# Nanobody design against a Mesorhizobium transcriptional repressor

Target, a transcriptional repressor from Mesorhizobium sp. VK22E (possibly one domain of it): MIFRPTDEKPSSCSQKLTRNQRLVLEAIEQATRPIGAYDILKKLHSLGLRSPIQVYRATEKLIAYGTIHRVEKLNAFVPCSHLHPQGRHLTVLAVCDCCGKVMELHDGAMEKEINQLAGRANLTVTDSTLEVNVLCADCAGR

Starting nanobody, numbered sequentially along the chain: QVQLVESGGGLVQPGRSLRLSCAASGYTISGKSMAWYRQAPGKQRELVASIGRFNTTQYADSVKGRFTISRDNGKNTVYLQMNSLKPEDTAVYYCNVLFTAYWGQGTQVTVSS

Co-folded model of the target and the binder:
Amino acid sequence: MIFRPTDEKPSSCSQKLTRNQRLVLEAIEQATRPIGAYDILKKLHSLGLRSPIQVYRATEKLIAYGTIHRVEKLNAFVPCSHLHPQGRHLTVLAVCDCCGKVMELHDGAMEKEINQLAGRANLTVTDSTLEVNVLCADCAGR
Amino acid sequence: QVQLVESGGGLVQPGRSLRLSCAASGYTISGKSMAWYRQAPGKQRELVASIGRFNTTQYADSVKGRFTISRDNGKNTVYLQMNSLKPEDTAVYYCNVLFTAYWGQGTQVTVSS
Repeated sequence: MIFRPTDEKPSSCSQKLTRNQRLVLEAIEQATRPIGAYDILKKLHSLGLRSPIQVYRATEKLIAYGTIHRVEKLNAFVPCSHLHPQGRHLTVLAVCDCCGKVMELHDGAMEKEINQLAGRANLTVTDSTLEVNVLCADCAGR
Repeated sequence: QVQLVESGGGLVQPGRSLRLSCAASGYTISGKSMAWYRQAPGKQRELVASIGRFNTTQYADSVKGRFTISRDNGKNTVYLQMNSLKPEDTAVYYCNVLFTAYWGQGTQVTVSS
């Protein structure tokens, strides 16, 4: 992850991704739904990614760069929307129990409360992610 | 605050073209996955097209070959070129930051003779 700054957009997509990292990121973006490592490998097999370890290494780095989120409930990945500069933000991942759609949410008030909670314990929040099980509007309206 | 504003909808005859625009403010689309959805009366909202940070695109089968999604990061705008329009393309078209709750208000496209 770029630690700077400026208006050069921290998520600048041209930052130093290896070929495998770029291919994995593109596969995650093209899926338009959460996609797991097995399906990523399947999509990229013809492009030379033959081993699950190659996918795991790439996703590990992409998570560290803040370009994707792991969705623990689905054992899958989504692109990060980068709604805020890194650091003091809370990422909320709403996961629909019915259809598996994922939505990234942000709320400054919740973020402030989490920072205050950590501060009372003499901790500084560097990043936070919350998964919430939901029923999406499409599924609720069926 | 994040705003997405669609424009370019209208009433057209079958076989004609329209170009939709989605201008974003309060959110930088460079490096992001953007999408167009549509919702016809009485139907669920469906994904039409998406574009990733490397301009890799995906399309619903029903529009493949007729619609083209593109972006201009300098103008912070996403486009949907809709060619060979059919009556079944009639819907409200929405711009979305993929995987977020950020939606435009929609623009109506009506294809009828």

All structures and binding effects here were computed, and however plausible, none was measured.

## S50->N + F99->E + Y102->F

The starting design served as the reference. Its CDR3 residue F99 lay against target T32, R33, V78, P79 and V102, with a backbone hydrogen bond to E104. Binder Y102 rested on target L83, and S50 grazed T32.

The modelled interface deteriorated sharply, and the candidate could not be placed reliably. A carboxylate probably suited the largely nonpolar patch around F99 poorly, though the replacements were not tested separately.

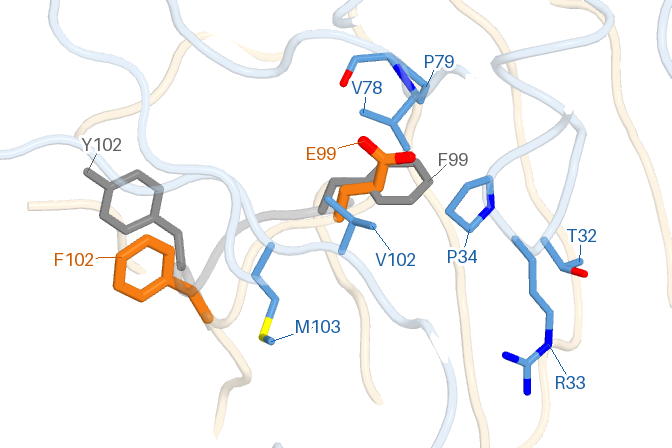
F99->E and Y102->F near target T32, V78, P79 and V102, with old side chains gray, new ones orange and target residues blue. The close-ups each come from a single predicted structure, whose polar contacts are dashed; the description keeps to bonds found in a majority of the models.

## S33->N + V97->T + F99->I

Binder S33 sat at the edge of target E29 and P79, V97 brushed S81, and F99 covered the V78/P79 patch.

This candidate was far inferior by the score, again without a dependable pose. Isoleucine kept position 99 hydrophobic but may have lacked the reach of a ring.

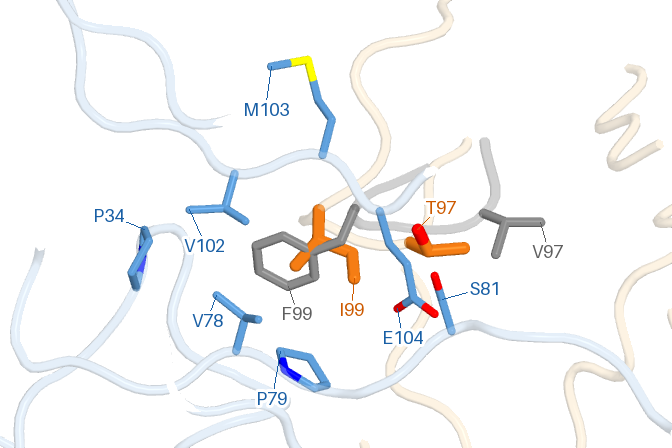
F99->I and V97->T with target V78, P79, S81 and V102.

## G52->T + R53->S

In CDR2, G52 hardly reached target E29. R53 formed a salt bridge and a backbone hydrogen bond with E29 and lay against target L25 and T67.

The pair was predicted to improve binding and became the reference. S53 kept the backbone bond and traded the salt bridge for another hydrogen bond to E29, while T52 met target E29 and Q30. Binder T56 gained a hydrogen bond to target E26, although L98 eased off T32. Small hydroxyl side chains may have let the loop fit this acidic helix more closely.

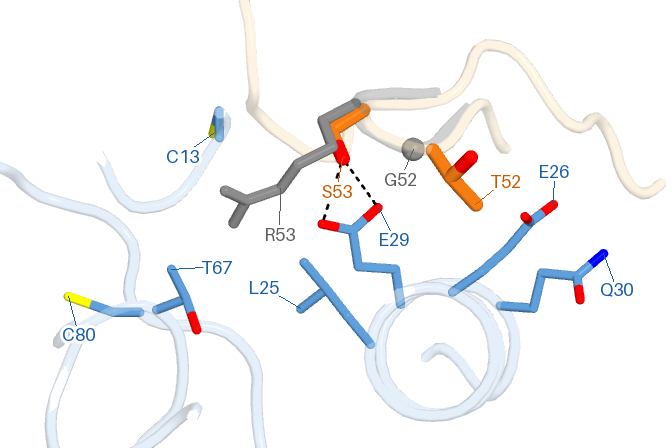
R53->S and G52->T with target L25, E26, E29 and Q30.

## S50->I + T56->K

Binder S50 made only glancing contact with target T32, whereas T56 touched and hydrogen-bonded to E26.

These replacements were expected to reduce affinity greatly. I50 reached target Q30 and K56 formed a salt bridge with E26, so the contacts did not explain the loss. Charge pairing on an exposed surface often gains little, because both partners must shed water.

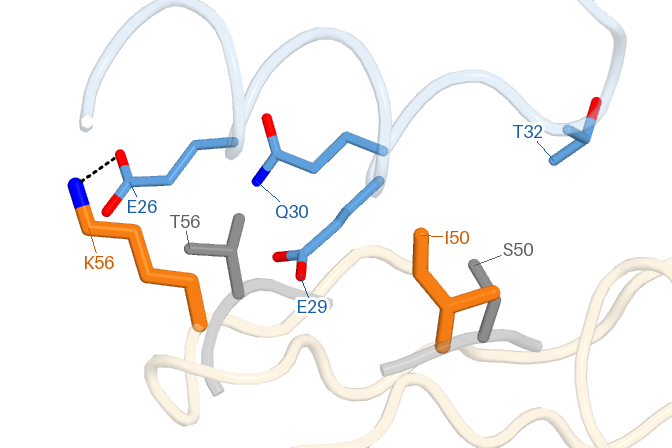
T56->K and S50->I with target E26, Q30 and T32.

## G31->I + S33->Q + F99->L

Binder G31 and S33 skimmed target C13 and E29, respectively, and F99 rested on T32, R33, V78 and P79.

The modelled interface deteriorated badly. I31 now touched target C13 and Q33 touched E29 and P79, but the pose moved and binder Q58 left target Q30. L99 retained only the backbone bond to E104, suggesting that the new peripheral contacts could not make up for the ring's packing.

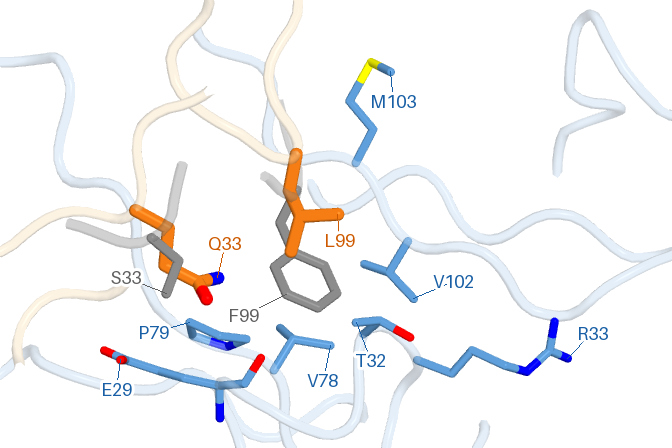
F99->L and S33->Q with target E29, T32, R33, V78 and P79.

## G31->D + S50->V + F99->I

Binder G31 and S50 were marginal contacts of target C13 and T32, while F99 supplied both packing and the backbone bond to E104.

Binding was predicted to be severely impaired. D31 and V50 contributed little contact, and in a shifted pose I99 touched target V78, P79 and E104 but lost T32, R33 and the backbone bond. A β-branched side chain probably could not fill the patch while holding the main chain in place.

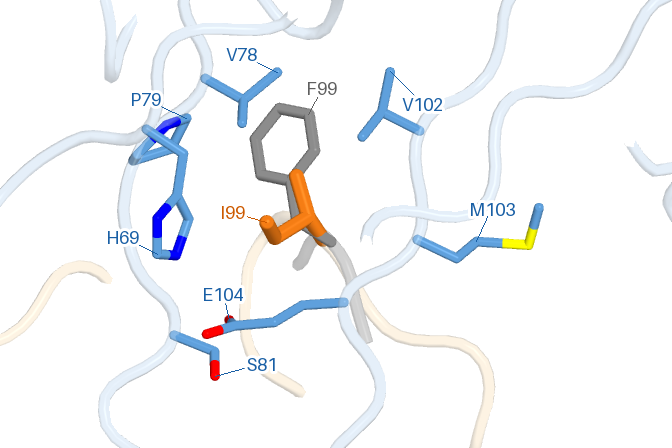
F99->I with target V78, P79 and E104.

## S33->L + S53->L + F99->M

Binder S33 bordered target E29, S53 hydrogen-bonded to it, and F99 occupied the V78/P79 patch.

The candidate scored far below the reference and had no credible pose. Removing the hydroxyl beside E29 or exchanging the ring for a flexible chain could each have been responsible.

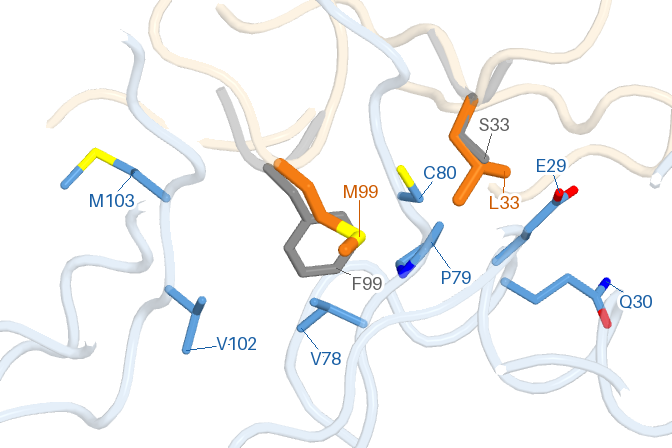
F99->M and S33->L, overlaid on the reference pose, with target E29, V78 and P79.

## S53->Y + L98->F

Binder S53 held target E29 through hydrogen bonds, and L98 only brushed T32.

A large drop in affinity was expected, and no trustworthy complex emerged. Tyrosine carries its hydroxyl much farther out than serine and probably could not reproduce the close bonding, although F98 may also have interfered.

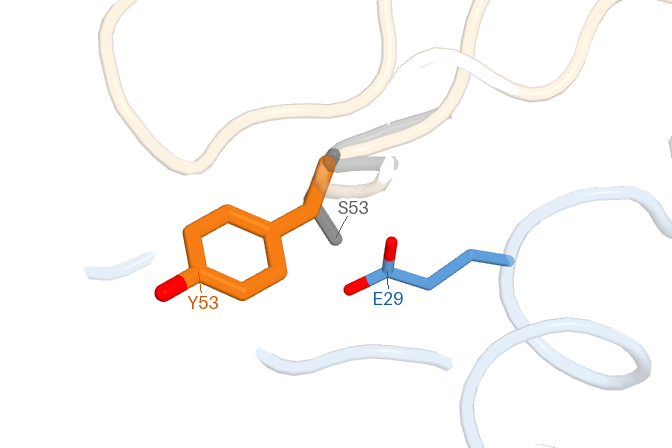
S53->Y beside target E29.

## S33->I + T56->P

Binder S33 lay just within reach of target E29, and T56 was hydrogen-bonded to E26.

By the score, the candidate was much inferior. I33 packed against target E29 and P79, and CDR3 gained contacts with T32 and M103, but P56 scarcely met E26 or Q30. Proline removed the hydrogen bond and may have strained CDR2.

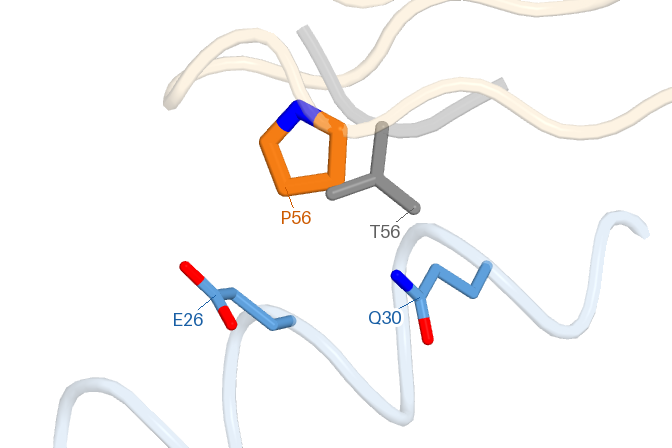
T56->P with target E26 and Q30.

## S33->D + F99->W + Y102->L

Binder S33 grazed target E29, F99 lay across the V78/P79 patch, and Y102 leaned on L83.

The modelled interface deteriorated drastically, leaving the pose undetermined. D33 may have been repelled by target E29, but its effect could not be separated from the CDR3 replacements.

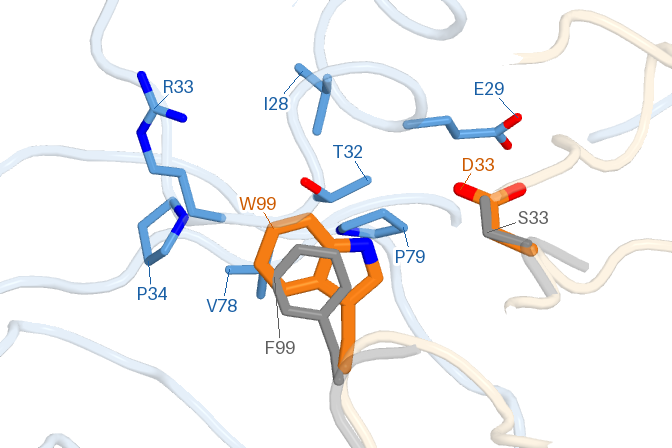
F99->W and S33->D, superimposed on the reference pose, with target E29, T32, V78 and P79.

## S33->V + F99->W + A101->P

Binder S33 had slight contact with target E29, as did A101 with E104 and L105. F99 sat on T32, R33, V78 and P79.

This combination was expected to enhance affinity and became the reference. W99 kept the old contacts, including the E104 backbone bond, and added target P34 and V102. V33 packed against target E29 and P101 against M103 and L105, while binder L98 regained T32 and formed a backbone hydrogen bond to S81. The larger ring probably filled the patch better, and proline may have stiffened CDR3. Since the previous candidate also carried W99, its accompanying replacements evidently mattered.

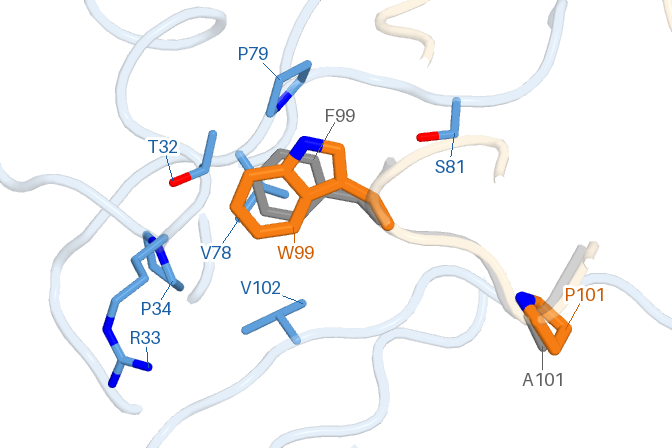
F99->W and A101->P with target T32, R33, P34, V78, P79 and V102.

## K32->N + S53->Y + F54->H

Binder K32 rested on target S81, S53 bonded to E29, and F54 covered R22, L25 and E26.

The replacements were predicted to impair binding heavily, and no pose was convincing. Y53 had now appeared in another unplaceable candidate, consistent with a poor fit beside E29 but not proof of one.

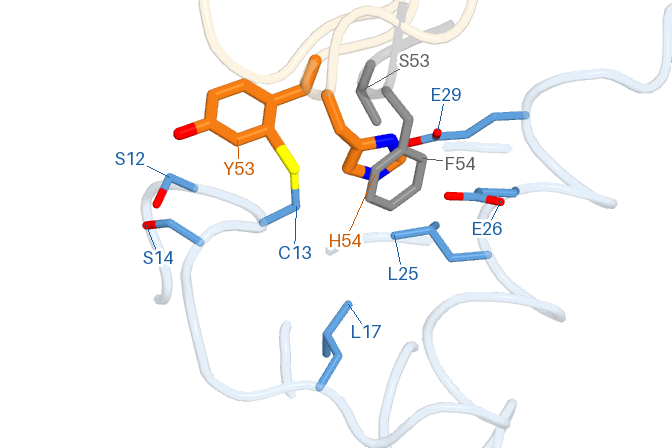
F54->H and S53->Y with target L25, E26 and E29.

## F54->L + L98->M

Binder F54 lay along target R22, L25 and E26. L98 touched target T32 and bonded to S81 through its backbone.

The modelled interface improved, and both replacements were carried forward. L54 gave up target L25, and M98 gave up T32 while keeping the S81 bond. However, binder T52 gained packing and a hydrogen bond with target E26, and V33 reached P79. The smaller residue at 54 may have allowed its neighbours to settle closer.

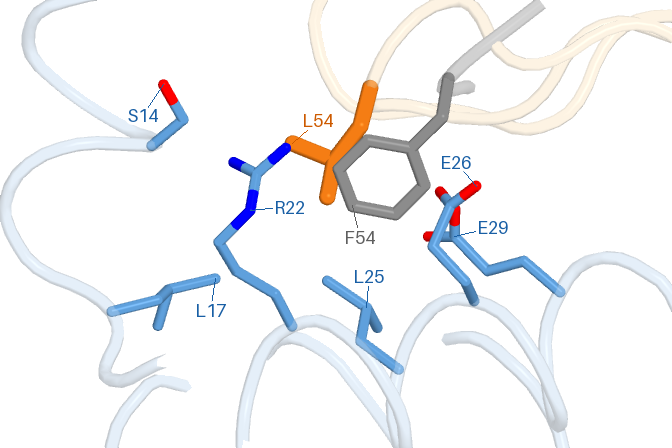
F54->L with target R22, L25 and E26.

## M98->E + P101->G

Binder M98 formed the backbone bond to target S81, and P101 sat against M103 and L105.

The candidate was inferior by the score. E98 preserved the bond, but G101 hardly touched target M103, and binder K32 lost H82. Glycine probably cost both nonpolar contact and loop rigidity, though the new charge may have contributed.

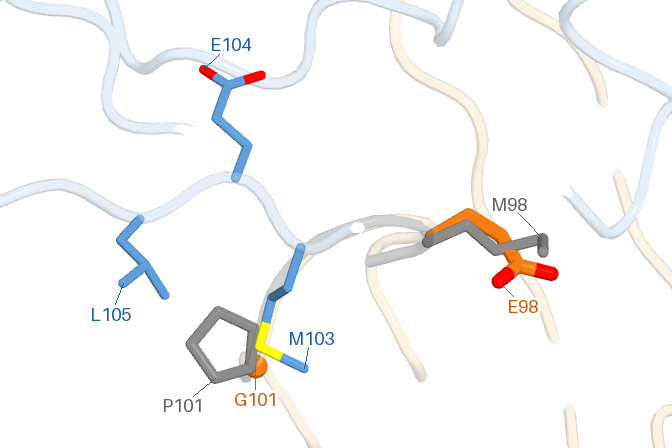
P101->G and M98->E with target M103, E104 and L105.

## Y27->H + L54->W + T56->K

Binder Y27 hydrogen-bonded to the target S81 backbone and packed against S81 and L83. L54 touched target R22 and E26, and T56 bonded to E26.

Predicted affinity fell steeply. W54 spread across target L17, R22, L25, E26 and E29, but the pose changed: H27 bonded to the L83 backbone instead, and K56 moved to Q30. Binder T52 and M98 lost their bonds to target E26 and S81. The bulkier CDR2 plausibly gained contact at the expense of these bonds.

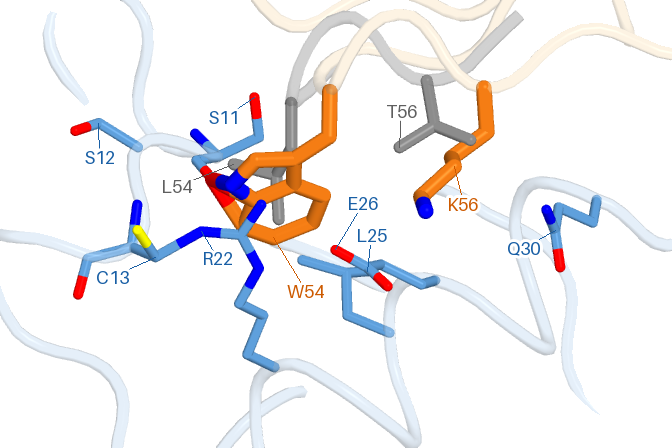
L54->W and T56->K with target R22, L25, E26 and Q30.

## T52->L + L54->R + M98->T

Binder T52 bonded to target E26 and touched E29, L54 lay on R22 and E26, and M98 bonded to S81.

This candidate was predicted to impair binding. T98 kept the backbone bond, but L52 touched target E29 and Q30 without bonding to E26, and R54 lay against L17 and R22. Binder K32 and V33 lost target S81 and P79. The missing hydroxyl and the pairing of two arginines were both possible causes.

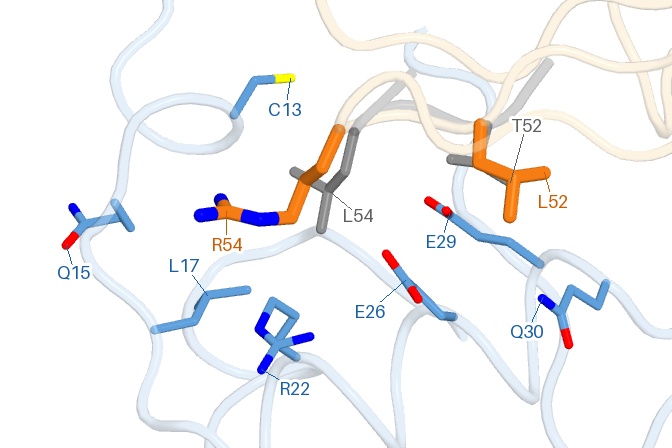
L54->R and T52->L with target L17, R22, E26, E29 and Q30.

## Final design and what the target wants

The best design carried S33->V + G52->T + R53->S + F54->L + L98->M + F99->W + A101->P. It was far superior to the start by the score, with a confidently predicted interface.

Final sequence: QVQLVESGGGLVQPGRSLRLSCAASGYTISGKVMAWYRQAPGKQRELVASITSLNTTQYADSVKGRFTISRDNGKNTVYLQMNSLKPEDTAVYYCNVMWTPYWGQGTQVTVSS

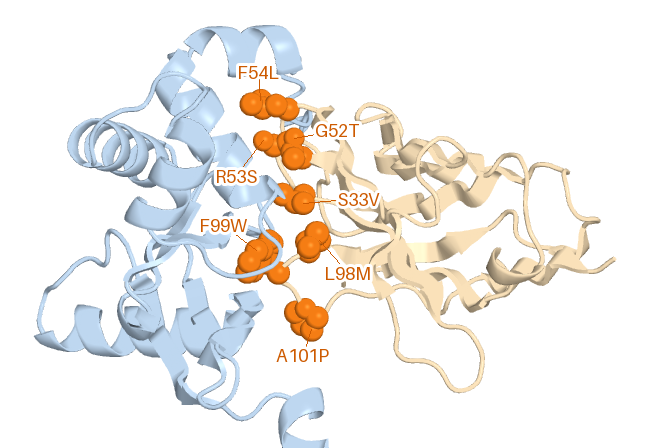
The final complex, with the target pale blue, the binder pale orange and side chains differing from the start as orange spheres.

In CDR3, the predictions favored a large aromatic at 99, covering target T32, R33, P34, V78, P79 and V102 while its backbone paired with E104. Proline at 101 suited target M103 and L105, and Y102 bonded to H106. Position 98 held target S81 through its backbone, with methionine preferred. In CDR1, Y27 and K32 lined target S81 to L83, and a compact valine at 33 met E29 and P79.

In CDR2, they favored short hydroxyl side chains at 52, 53 and 56 for target E26 and E29, a medium-sized hydrophobic residue at 54, and Q58 against target Q30.

They disfavored nonaromatic residues at 99, leucine or tyrosine at 53, lysine or proline at 56, and glycine at 101, although each was tested only alongside other replacements. An added salt bridge or broader contact did not by itself signal better predicted binding.